An aspartate on a helix of the target, a PASTA domain-containing protein from Mycobacteriaceae, gave this site its character: it placed a negative charge next to a largely nonpolar patch. The binder was an antibody Fv, whose heavy chain (HC) and light chain (LC) are each numbered sequentially here. All structures and binding outcomes were predicted by computation, and none was measured in an assay.

Target sequence: MAPTRTVTAHPQAVIVMPELRGMYWTDAEPALRTLGWTGVLSKAPDLPNSPYRKNQIAAQIPAPGQVIAGDAVITLQFAN

Starting binder: VH: EVQLVQSGAEVKKPGSSVKVSCKASGGNFNVNKFSWVRQAPGQGLEWMGAIMPEFAFTNYAQKFQGRVTITADESTSTAYMELSSLRSEDTAVYYCARGRLGSRYLDYWGQGTLVTVSS VL: NFMLTQPHSVSESPGKTVTISCTRSSGSITSGDVQWYQQRPGSAPTTVIYEDSKRRSGVPDRFSGSIDSSSNSASLTISGLKTEDEADYYCQSLLDDGLTNVFGGGTKLTVL

Predicted structure:
């Protein structure tokens, strides 16, 4: 039996990745910060010919529902 | 189909607080942002603040910072606005209004709640 | 921060056309979407125009919205005026934070 690792009281801030597609960053950023996100945004190149309105979030990494570290890098693609 | 139904009219004394409710039906409560907008007699519309219930995120107009508290209860699909330290100039109709989290406009409005502050 | 300035009142005869202006005091009118709300006496506001020029479902096509960047203003135009159009009209946009709503002072439309 492998030894059970005792976890000391250093809880990591984690968040469940929300659905951000269709939001504007001006709503998405405060939403993520209120969830405890302290990381940085990585911006992918804009998506041309998108069904989303200009500047709406068209794609996200990590996907909705994934558990992420509070300091994780979040990658977003915006519609052009 | 979407409805916002607000609590009834209130008469309050100066220095007291009022809490107005706004029950949403016919839609998904969590995918919306709820704003509170007031209108004094004969005056225009004045935005007070908003909540994104899914995130419990609130944003208040500077004028009301420190006196207004906006909350939401997912289990009852109800948003609340509480205004403290009431004065006679707070006499107004208080509206709740909603917009989807992907929009920049208010698509449904409640019927309004008259709050009268009188000595 | 900015203000949105509307005329206090406008009036026009049935069947005619009226334009209600909404002028932004600082920064560009094009940096945010402009909405228009109609409020009939004794009633809650309703949305008639959103995202500068889009009509809400059920709003007659005689209502139109436009932006004029040279005058830093938005306009609501109502053609073929009907007595039922008599109402207060408010423009609205967002501050640059994308969160704080700003309403114009409102315009009372009288149909004579």
């Amino acid at each position: 039996m492998a030894p059970t690792r005792t976890v000391t009281a250093h809880p990591q801030a984690v968040i469940v990745m929300p659905e951000l597609r269709g939001m504007y960053w001006t709503d998405a950023e405060p939403a993520l910060r209120t969830l405890g996100w302290t990381g940085v945004l990585s911006k992918a190149p804009d998506l041309p010919n998108s069904p989303y309105r200009k500047n709406q979030i068209a794609a996200q990494i990590p996907a909705p529902g994934q558990v992420i570290a509070g300091d994780a890098v979040i990658t977003l693609q915006f519609a052009n | 189909e979407v409805q916002l139904v607000q609590s009834g009219a209130e008469v309050k004394k100066p220095g007291s607080s009022v809490k107005v409710s706004c029950k949403a039906s016919g839609g998904n409560f969590n995918v919306n942002k709820f704003s509170w907008v007031r209108q004094a007699p004969g005056q225009g519309l004045e935005w007070m603040g908003a909540i994104m219930p899914e995130f419990a995120f609130t944003n208040y107009a500077q004028k009301f910072q420190g006196r207004v508290t906006i909350t939401a209860d997912e289990s009852t699909s109800t948003a609340y606005m509480e205004l403290s330290s009431l004065r006679s100039e707070d006499t107004a109709v208080y509206y709740c209004a909603r917009g989807r989290l992907g929009s920049r406009y208010l698509d449904y409005w409640g019927q309004g709640t008259l709050v009268t502050v009188s000595s | 921060n900015f203000m949105l300035t509307q005329p206090h009142s406008v009036s026009e005869s049935p069947g005619k056309t009226v334009t209600i202006s909404c002028t932004r005091s600082s920064g560009s009118i094009t940096s945010g979407d402009v909405q228009w709300y109609q409020q009939r006496p004794g009633s809650a506001p309703t949305t008639v125009i959103y995202e500068d020029s889009k009509r809400r479902s059920g709003v007659p096509d005689r209502f139109s919205g436009s932006i004029d960047s040279s005058s830093n203003s938005a306009s609501l135009t109502i053609s073929g005026l009907k007595t039922e159009d008599e109402a207060d009209y408010y423009c609205q946009s967002l501050l640059d934070d994308g969160l704080t709503n700003v309403f114009g002072g409102g315009t009372k439309l009288t149909v004579l």

In the starting model that aspartate, target D27, formed a salt bridge with HC K33 and lay against HC M52. Nearby, HC F55 covered target P18, A31 and L35, and HC F57 rested on target P30. HC G102 made a backbone hydrogen bond to target Q56, while HC R104 leaned on target Y24. LC D33 and LC E51 both paired with target R53, which also had the like charge of LC K54 close by. Each variant was compared with the parent sequence, meaning the best design up to that point, and only improvements were carried forward.

The HC A56L variant was predicted to bind the target less avidly than the parent sequence, and was set aside. The alanine, in CDR-H2, had only grazed target T34, and the leucine variant could not be placed reliably. A larger side chain may have been hard to accommodate between the loop's two contacting phenylalanines.

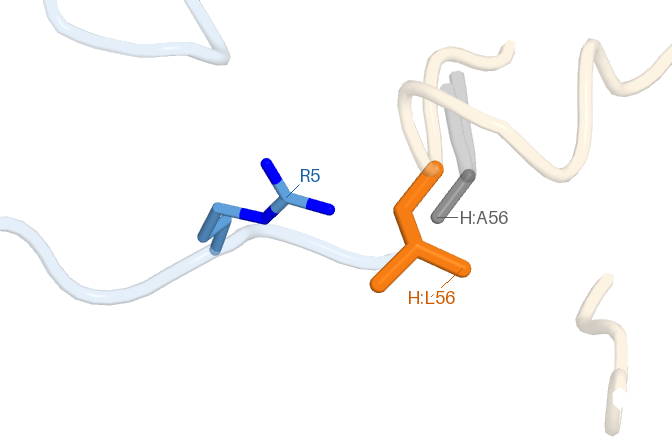
HC A56L is shown with target R5, with the old side chain in gray, the new one in orange and the target residue in blue. Each close-up shows one of several predicted models, with close polar atoms joined by dashes; the description keeps to bonds found in a majority of the models.

As a variant of the parent sequence, HC F57L was predicted to be a much weaker binder. The CDR-H2 phenylalanine had lain against target P30, whereas leucine yielded no dependable model of the complex. Aromatic faces associate well with proline rings, so the position probably needed that flat surface as well as nonpolar character.

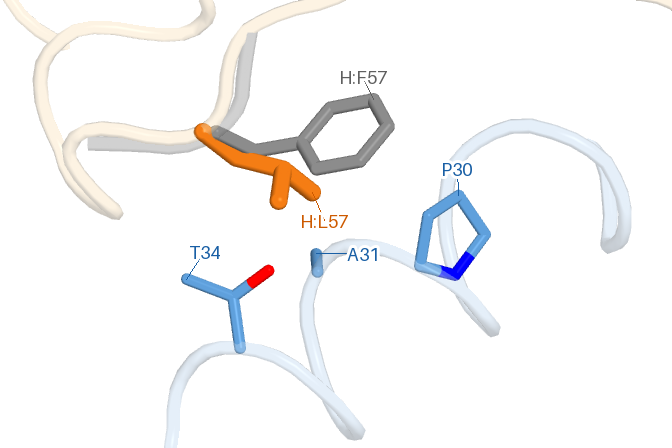
HC F57L is overlaid on the parent pose beside target P30, A31 and T34.

Relative to the parent sequence, HC L101F made the Fv a far poorer binder in the calculations. This CDR-H3 leucine had made only slight contact with target D27, and with phenylalanine the binding arrangement became uncertain. So small a contact did not explain the loss, although the rigid ring may have fitted the loop badly.

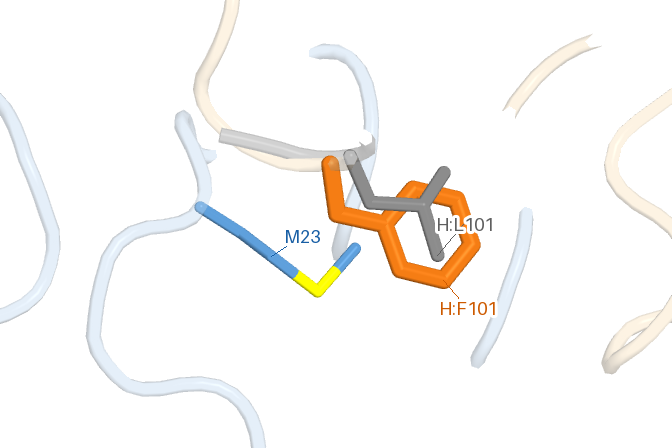
HC L101F is superimposed on the parent pose near target M23.

The model suggested that HC G102D severely hindered recognition of the target. Glycine, in CDR-H3, had made a backbone hydrogen bond to target Q56; with aspartate, no trustworthy complex emerged. One possible reason was the cost of stripping water from a carboxylate without giving it a well-placed partner.

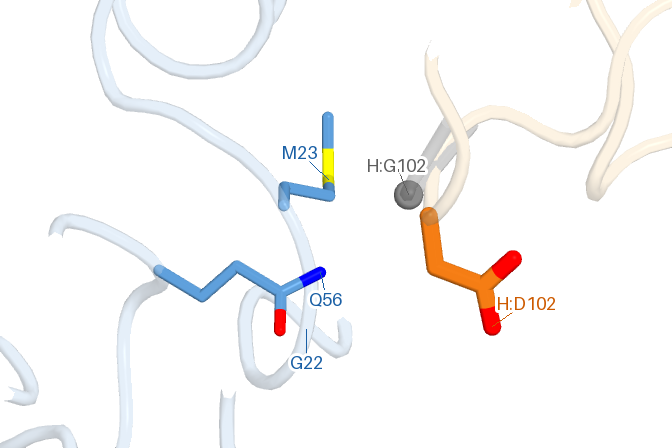
HC G102D is laid onto the parent pose with target G22, M23 and Q56.

LC D97E, compared with the parent sequence, was predicted to reduce affinity sharply. The aspartate, in CDR-L3, had merely brushed target T26, and the variant's position on the target was unresolved. Because the replacement kept the charge and added just one methylene, the shorter side chain may have mattered for loop shape, but the contacts did not establish this.

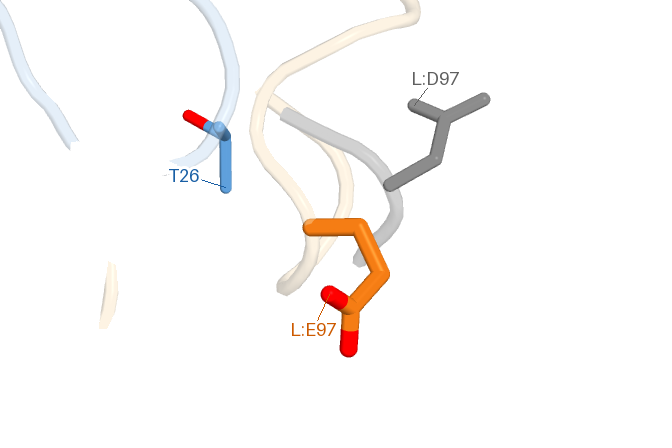
LC D97E is shown with target T26.

Given HC M52V, the binder was expected to bind the target far worse. The CDR-H2 methionine had pressed against target D27, and no reliable contacts could be assigned to valine. Methionine is long and flexible, while valine is short and branches next to the backbone, so it plausibly lacked the reach to fill the same space.

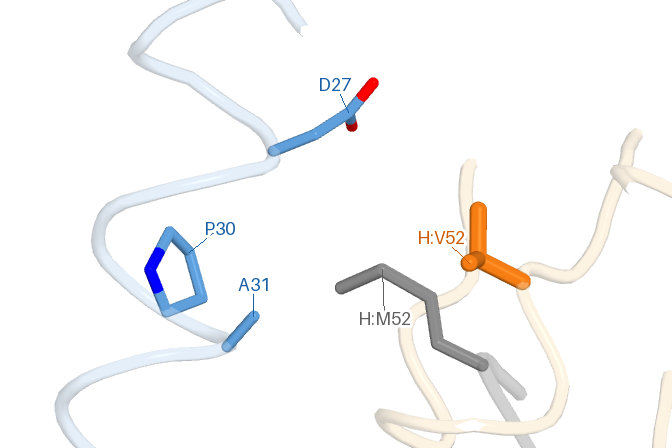
HC M52V appears alongside target D27, P30 and A31.

The LC D33L variant was likely to bind much less avidly than the parent sequence, according to the model. The replacement removed a CDR-L1 salt bridge to target R53 and left the binding mode in doubt. Leucine resembles aspartate in shape but has no charge, and LC E51 alone may have been unable to offset both target R53 and the nearby LC K54.

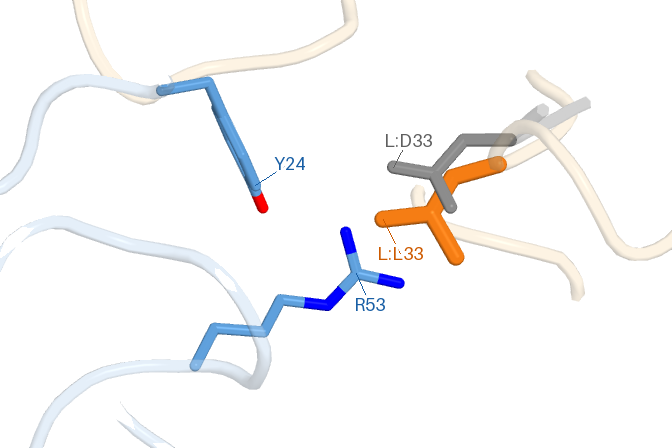
LC D33L is overlaid on the parent pose next to target Y24 and R53.

As a variant of the parent sequence, LC G98E was computed to be a far weaker binder. The CDR-L3 glycine had lightly touched target T26 and D27, and the glutamate variant found no convincing placement. The loop may have had little room for a side chain so near the target helix, or may have depended on the conformational freedom of glycine.

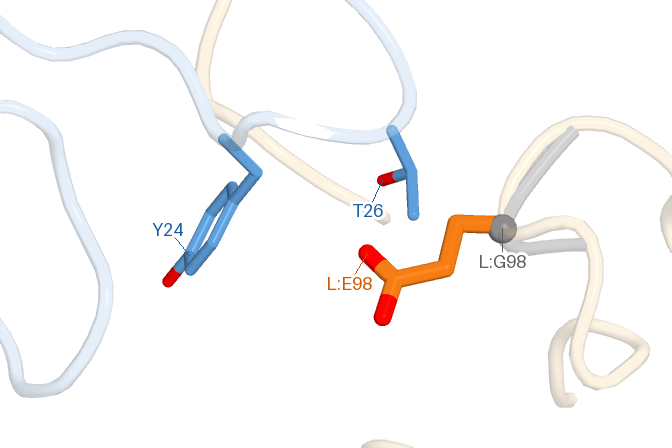
LC G98E is superimposed on the parent pose with target Y24 and T26.

Relative to the parent sequence, HC G102Y made the Fv a much poorer predicted binder. Where glycine had formed its backbone hydrogen bond to target Q56, tyrosine gave no credible arrangement of the complex. That bond required a close approach to the target, which probably left too little space for a large aromatic ring.

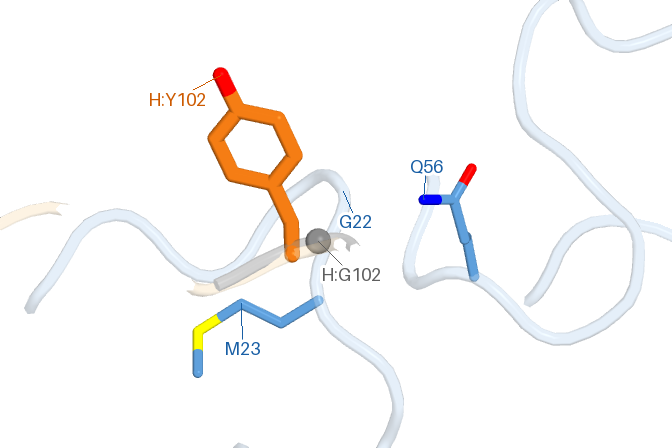
HC G102Y is shown with target G22, M23 and Q56.

The model suggested that LC G98P greatly hindered recognition of the target. The glycine's faint contacts with target T26 and D27 again gave way to an ill-defined complex. Since proline is uncharged, repulsion by target D27 could not account for both this result and that with glutamate. A need for glycine's small size or flexible backbone was the simpler inference.

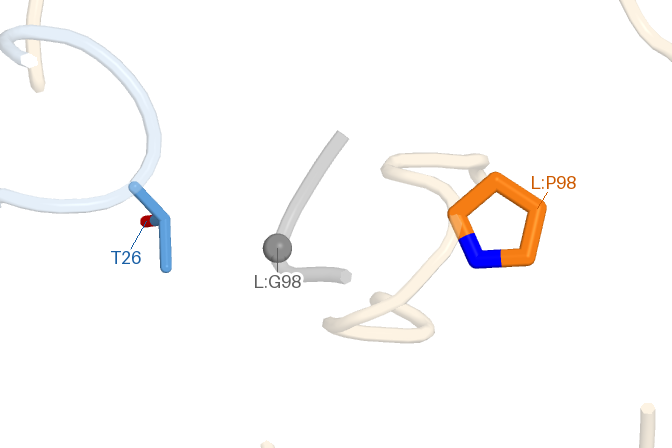
LC G98P is laid onto the parent pose beside target T26.

HC G102T, compared with the parent sequence, was predicted to enhance affinity greatly, and the variant became the new parent sequence. Threonine kept the backbone hydrogen bond to target Q56 and also settled against target G22, whose lack of a side chain leaves the strand open to close approach. Elsewhere, HC R104 gained a hydrogen bond to target T26, and LC L99 came to rest on target D27. A compact, neutral, branched side chain apparently filled a space that glycine left empty, without the charge of aspartate or the bulk of tyrosine. It may also have steadied CDR-H3, helping the surrounding contacts to form.

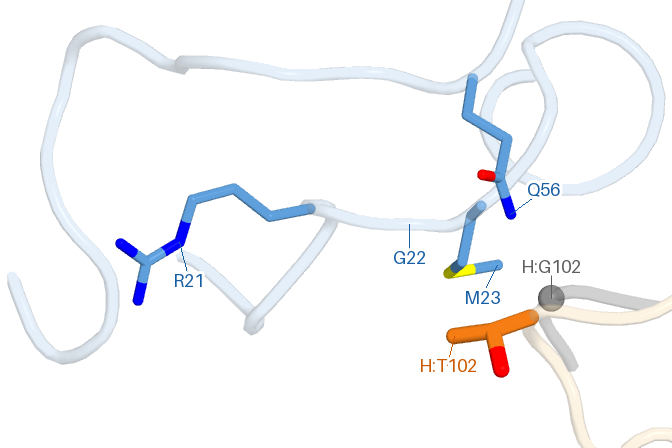
HC G102T appears with target R21, G22, M23 and Q56.

Given HC F55V, the binder was expected to bind the target far worse. The CDR-H2 phenylalanine had spanned target P18, in a loop, and target A31 and L35, on the helix; the valine variant could not be positioned with any certainty. Although also nonpolar, valine was probably too small to cover this patch and shield it from water.

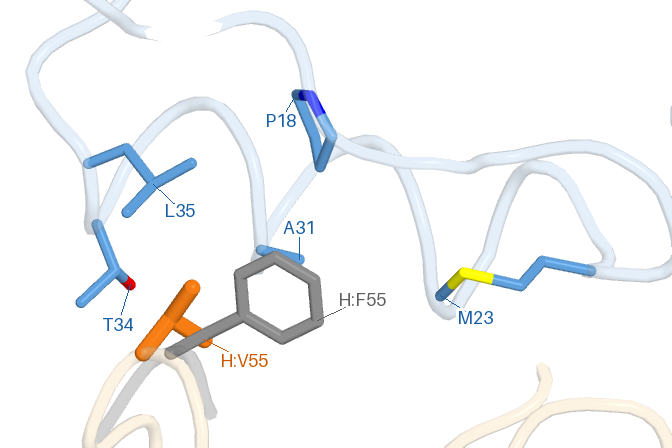
HC F55V is overlaid on the parent pose with target P18, M23, A31, T34 and L35.

The HC A56G variant was predicted to bind more avidly than the parent sequence, and the replacement was carried forward alongside HC G102T. Glycine, like alanine before it, only grazed target T34, so the contacts did not explain the gain. Taken with the leucine result, it pointed to a preference for minimal bulk, perhaps because a more pliable backbone let HC F55 and HC F57 sit with less strain.

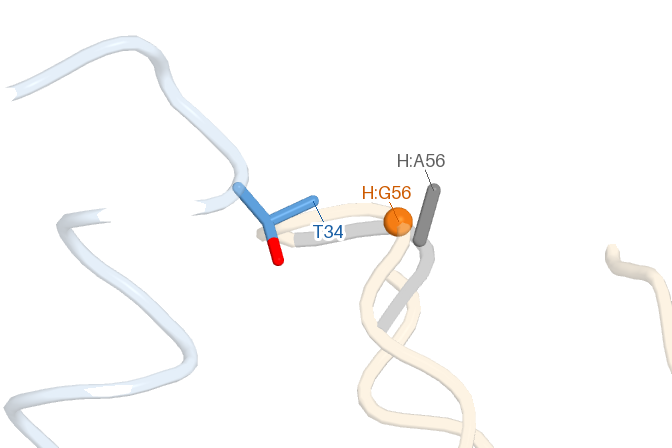
HC A56G is shown next to target T34.

As a variant of the parent sequence, HC E54F was computed to be a much weaker binder. The CDR-H2 glutamate had skimmed target P18 and L35, and phenylalanine left the complex poorly defined. Those marginal contacts offered no clear cause. The position may have faced mostly into water, where a charged group would be more at home than a ring, despite the nonpolar patch nearby.

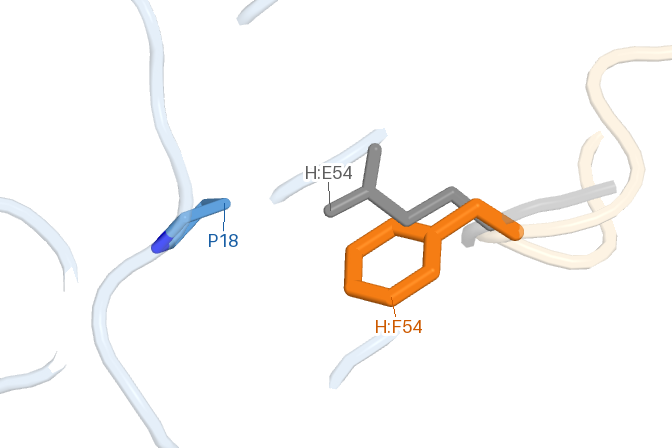
HC E54F appears beside target P18.

Relative to the parent sequence, HC V31K made the Fv a better predicted binder, and this replacement too was kept. The CDR-H1 valine had made no consistent contact with the target, whereas lysine just reached target E19. No salt bridge was assigned, but a loose attraction between opposite charges at the rim of the site could have contributed.

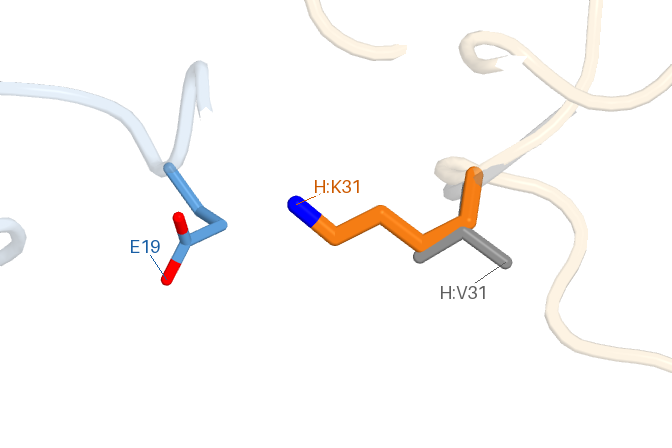
HC V31K is shown with target E19.

The model suggested that HC L101I left recognition of the target about the same, so the parent sequence kept its leucine. In this background the CDR-H3 leucine lay against target M23, and isoleucine did likewise. The neighboring HC T102 also gained contact with target M23, without evident benefit. The position seemed to accept either aliphatic isomer, although phenylalanine had fared badly in the starting background.

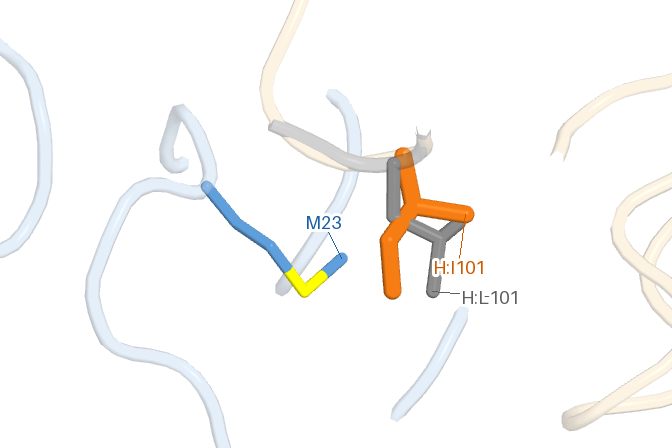
HC L101I appears alongside target M23.

HC R104Q, compared with the parent sequence, was predicted to reduce affinity sharply and was not retained. The CDR-H3 arginine had leaned on target Y24 and hydrogen-bonded to target T26. Glutamine kept the first contact but lost the second, and HC M52 no longer pressed against target D27. The shorter, neutral side chain probably could not serve both partners at once, and the disturbance appeared to spread to CDR-H2.

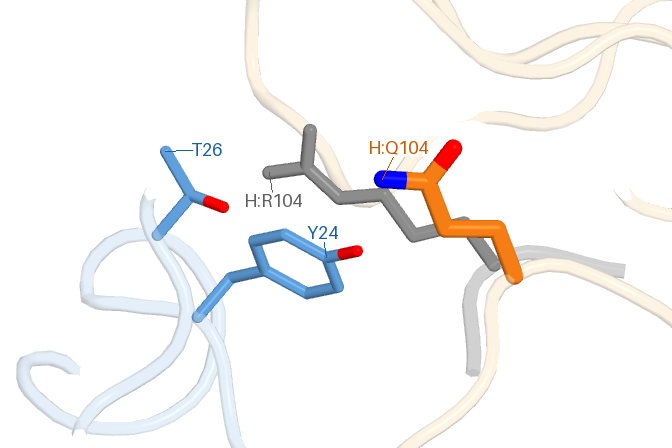
HC R104Q is shown with target Y24 and T26.

The best design overall carried HC V31K + HC A56G + HC G102T. It was predicted to bind far better than the starting binder, and its interface was modelled with confidence.

Final binder: VH: EVQLVQSGAEVKKPGSSVKVSCKASGGNFNKNKFSWVRQAPGQGLEWMGAIMPEFGFTNYAQKFQGRVTITADESTSTAYMELSSLRSEDTAVYYCARGRLTSRYLDYWGQGTLVTVSS VL: NFMLTQPHSVSESPGKTVTISCTRSSGSITSGDVQWYQQRPGSAPTTVIYEDSKRRSGVPDRFSGSIDSSSNSASLTISGLKTEDEADYYCQSLLDDGLTNVFGGGTKLTVL

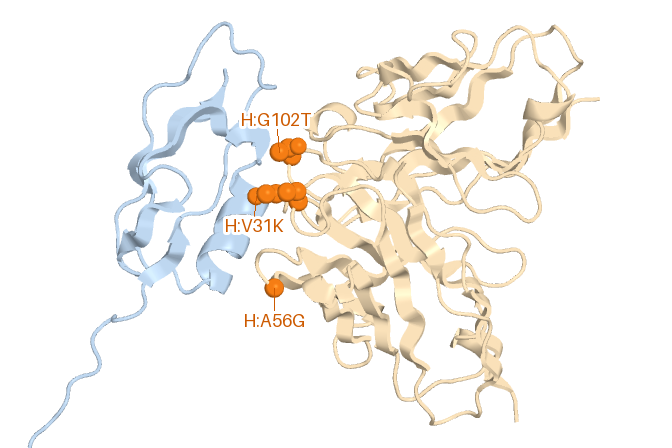
The whole final complex is shown with the target in pale blue, the binder in pale orange and the side chains that differ from the start as orange spheres.

The predictions favored a binder that matched the site's charges and covered its nonpolar patch. Target D27 was met by the positive charge of HC K33, the long side chain of HC M52 and the aliphatic LC L99, while target R53 was met by two acids, LC D33 and LC E51. Aromatic rings at HC 55 and 57 suited the surface formed by target P18, P30, A31, T34 and L35. In CDR-H3, the preferred residues were leucine or isoleucine at HC 101 against target M23, threonine at HC 102 against target G22, and arginine at HC 104 spanning target Y24 and T26. At the margins, the predictions favored glycine at HC 56 and LC 98, lysine at HC 31, and retention of HC E54 and LC D97. They argued against shortening the main contacting side chains, removing the charge of LC D33, putting aspartate at HC 102, or introducing aromatic rings at HC 54, 101 or 102, and against assuming that a position in light contact with the target had room to spare.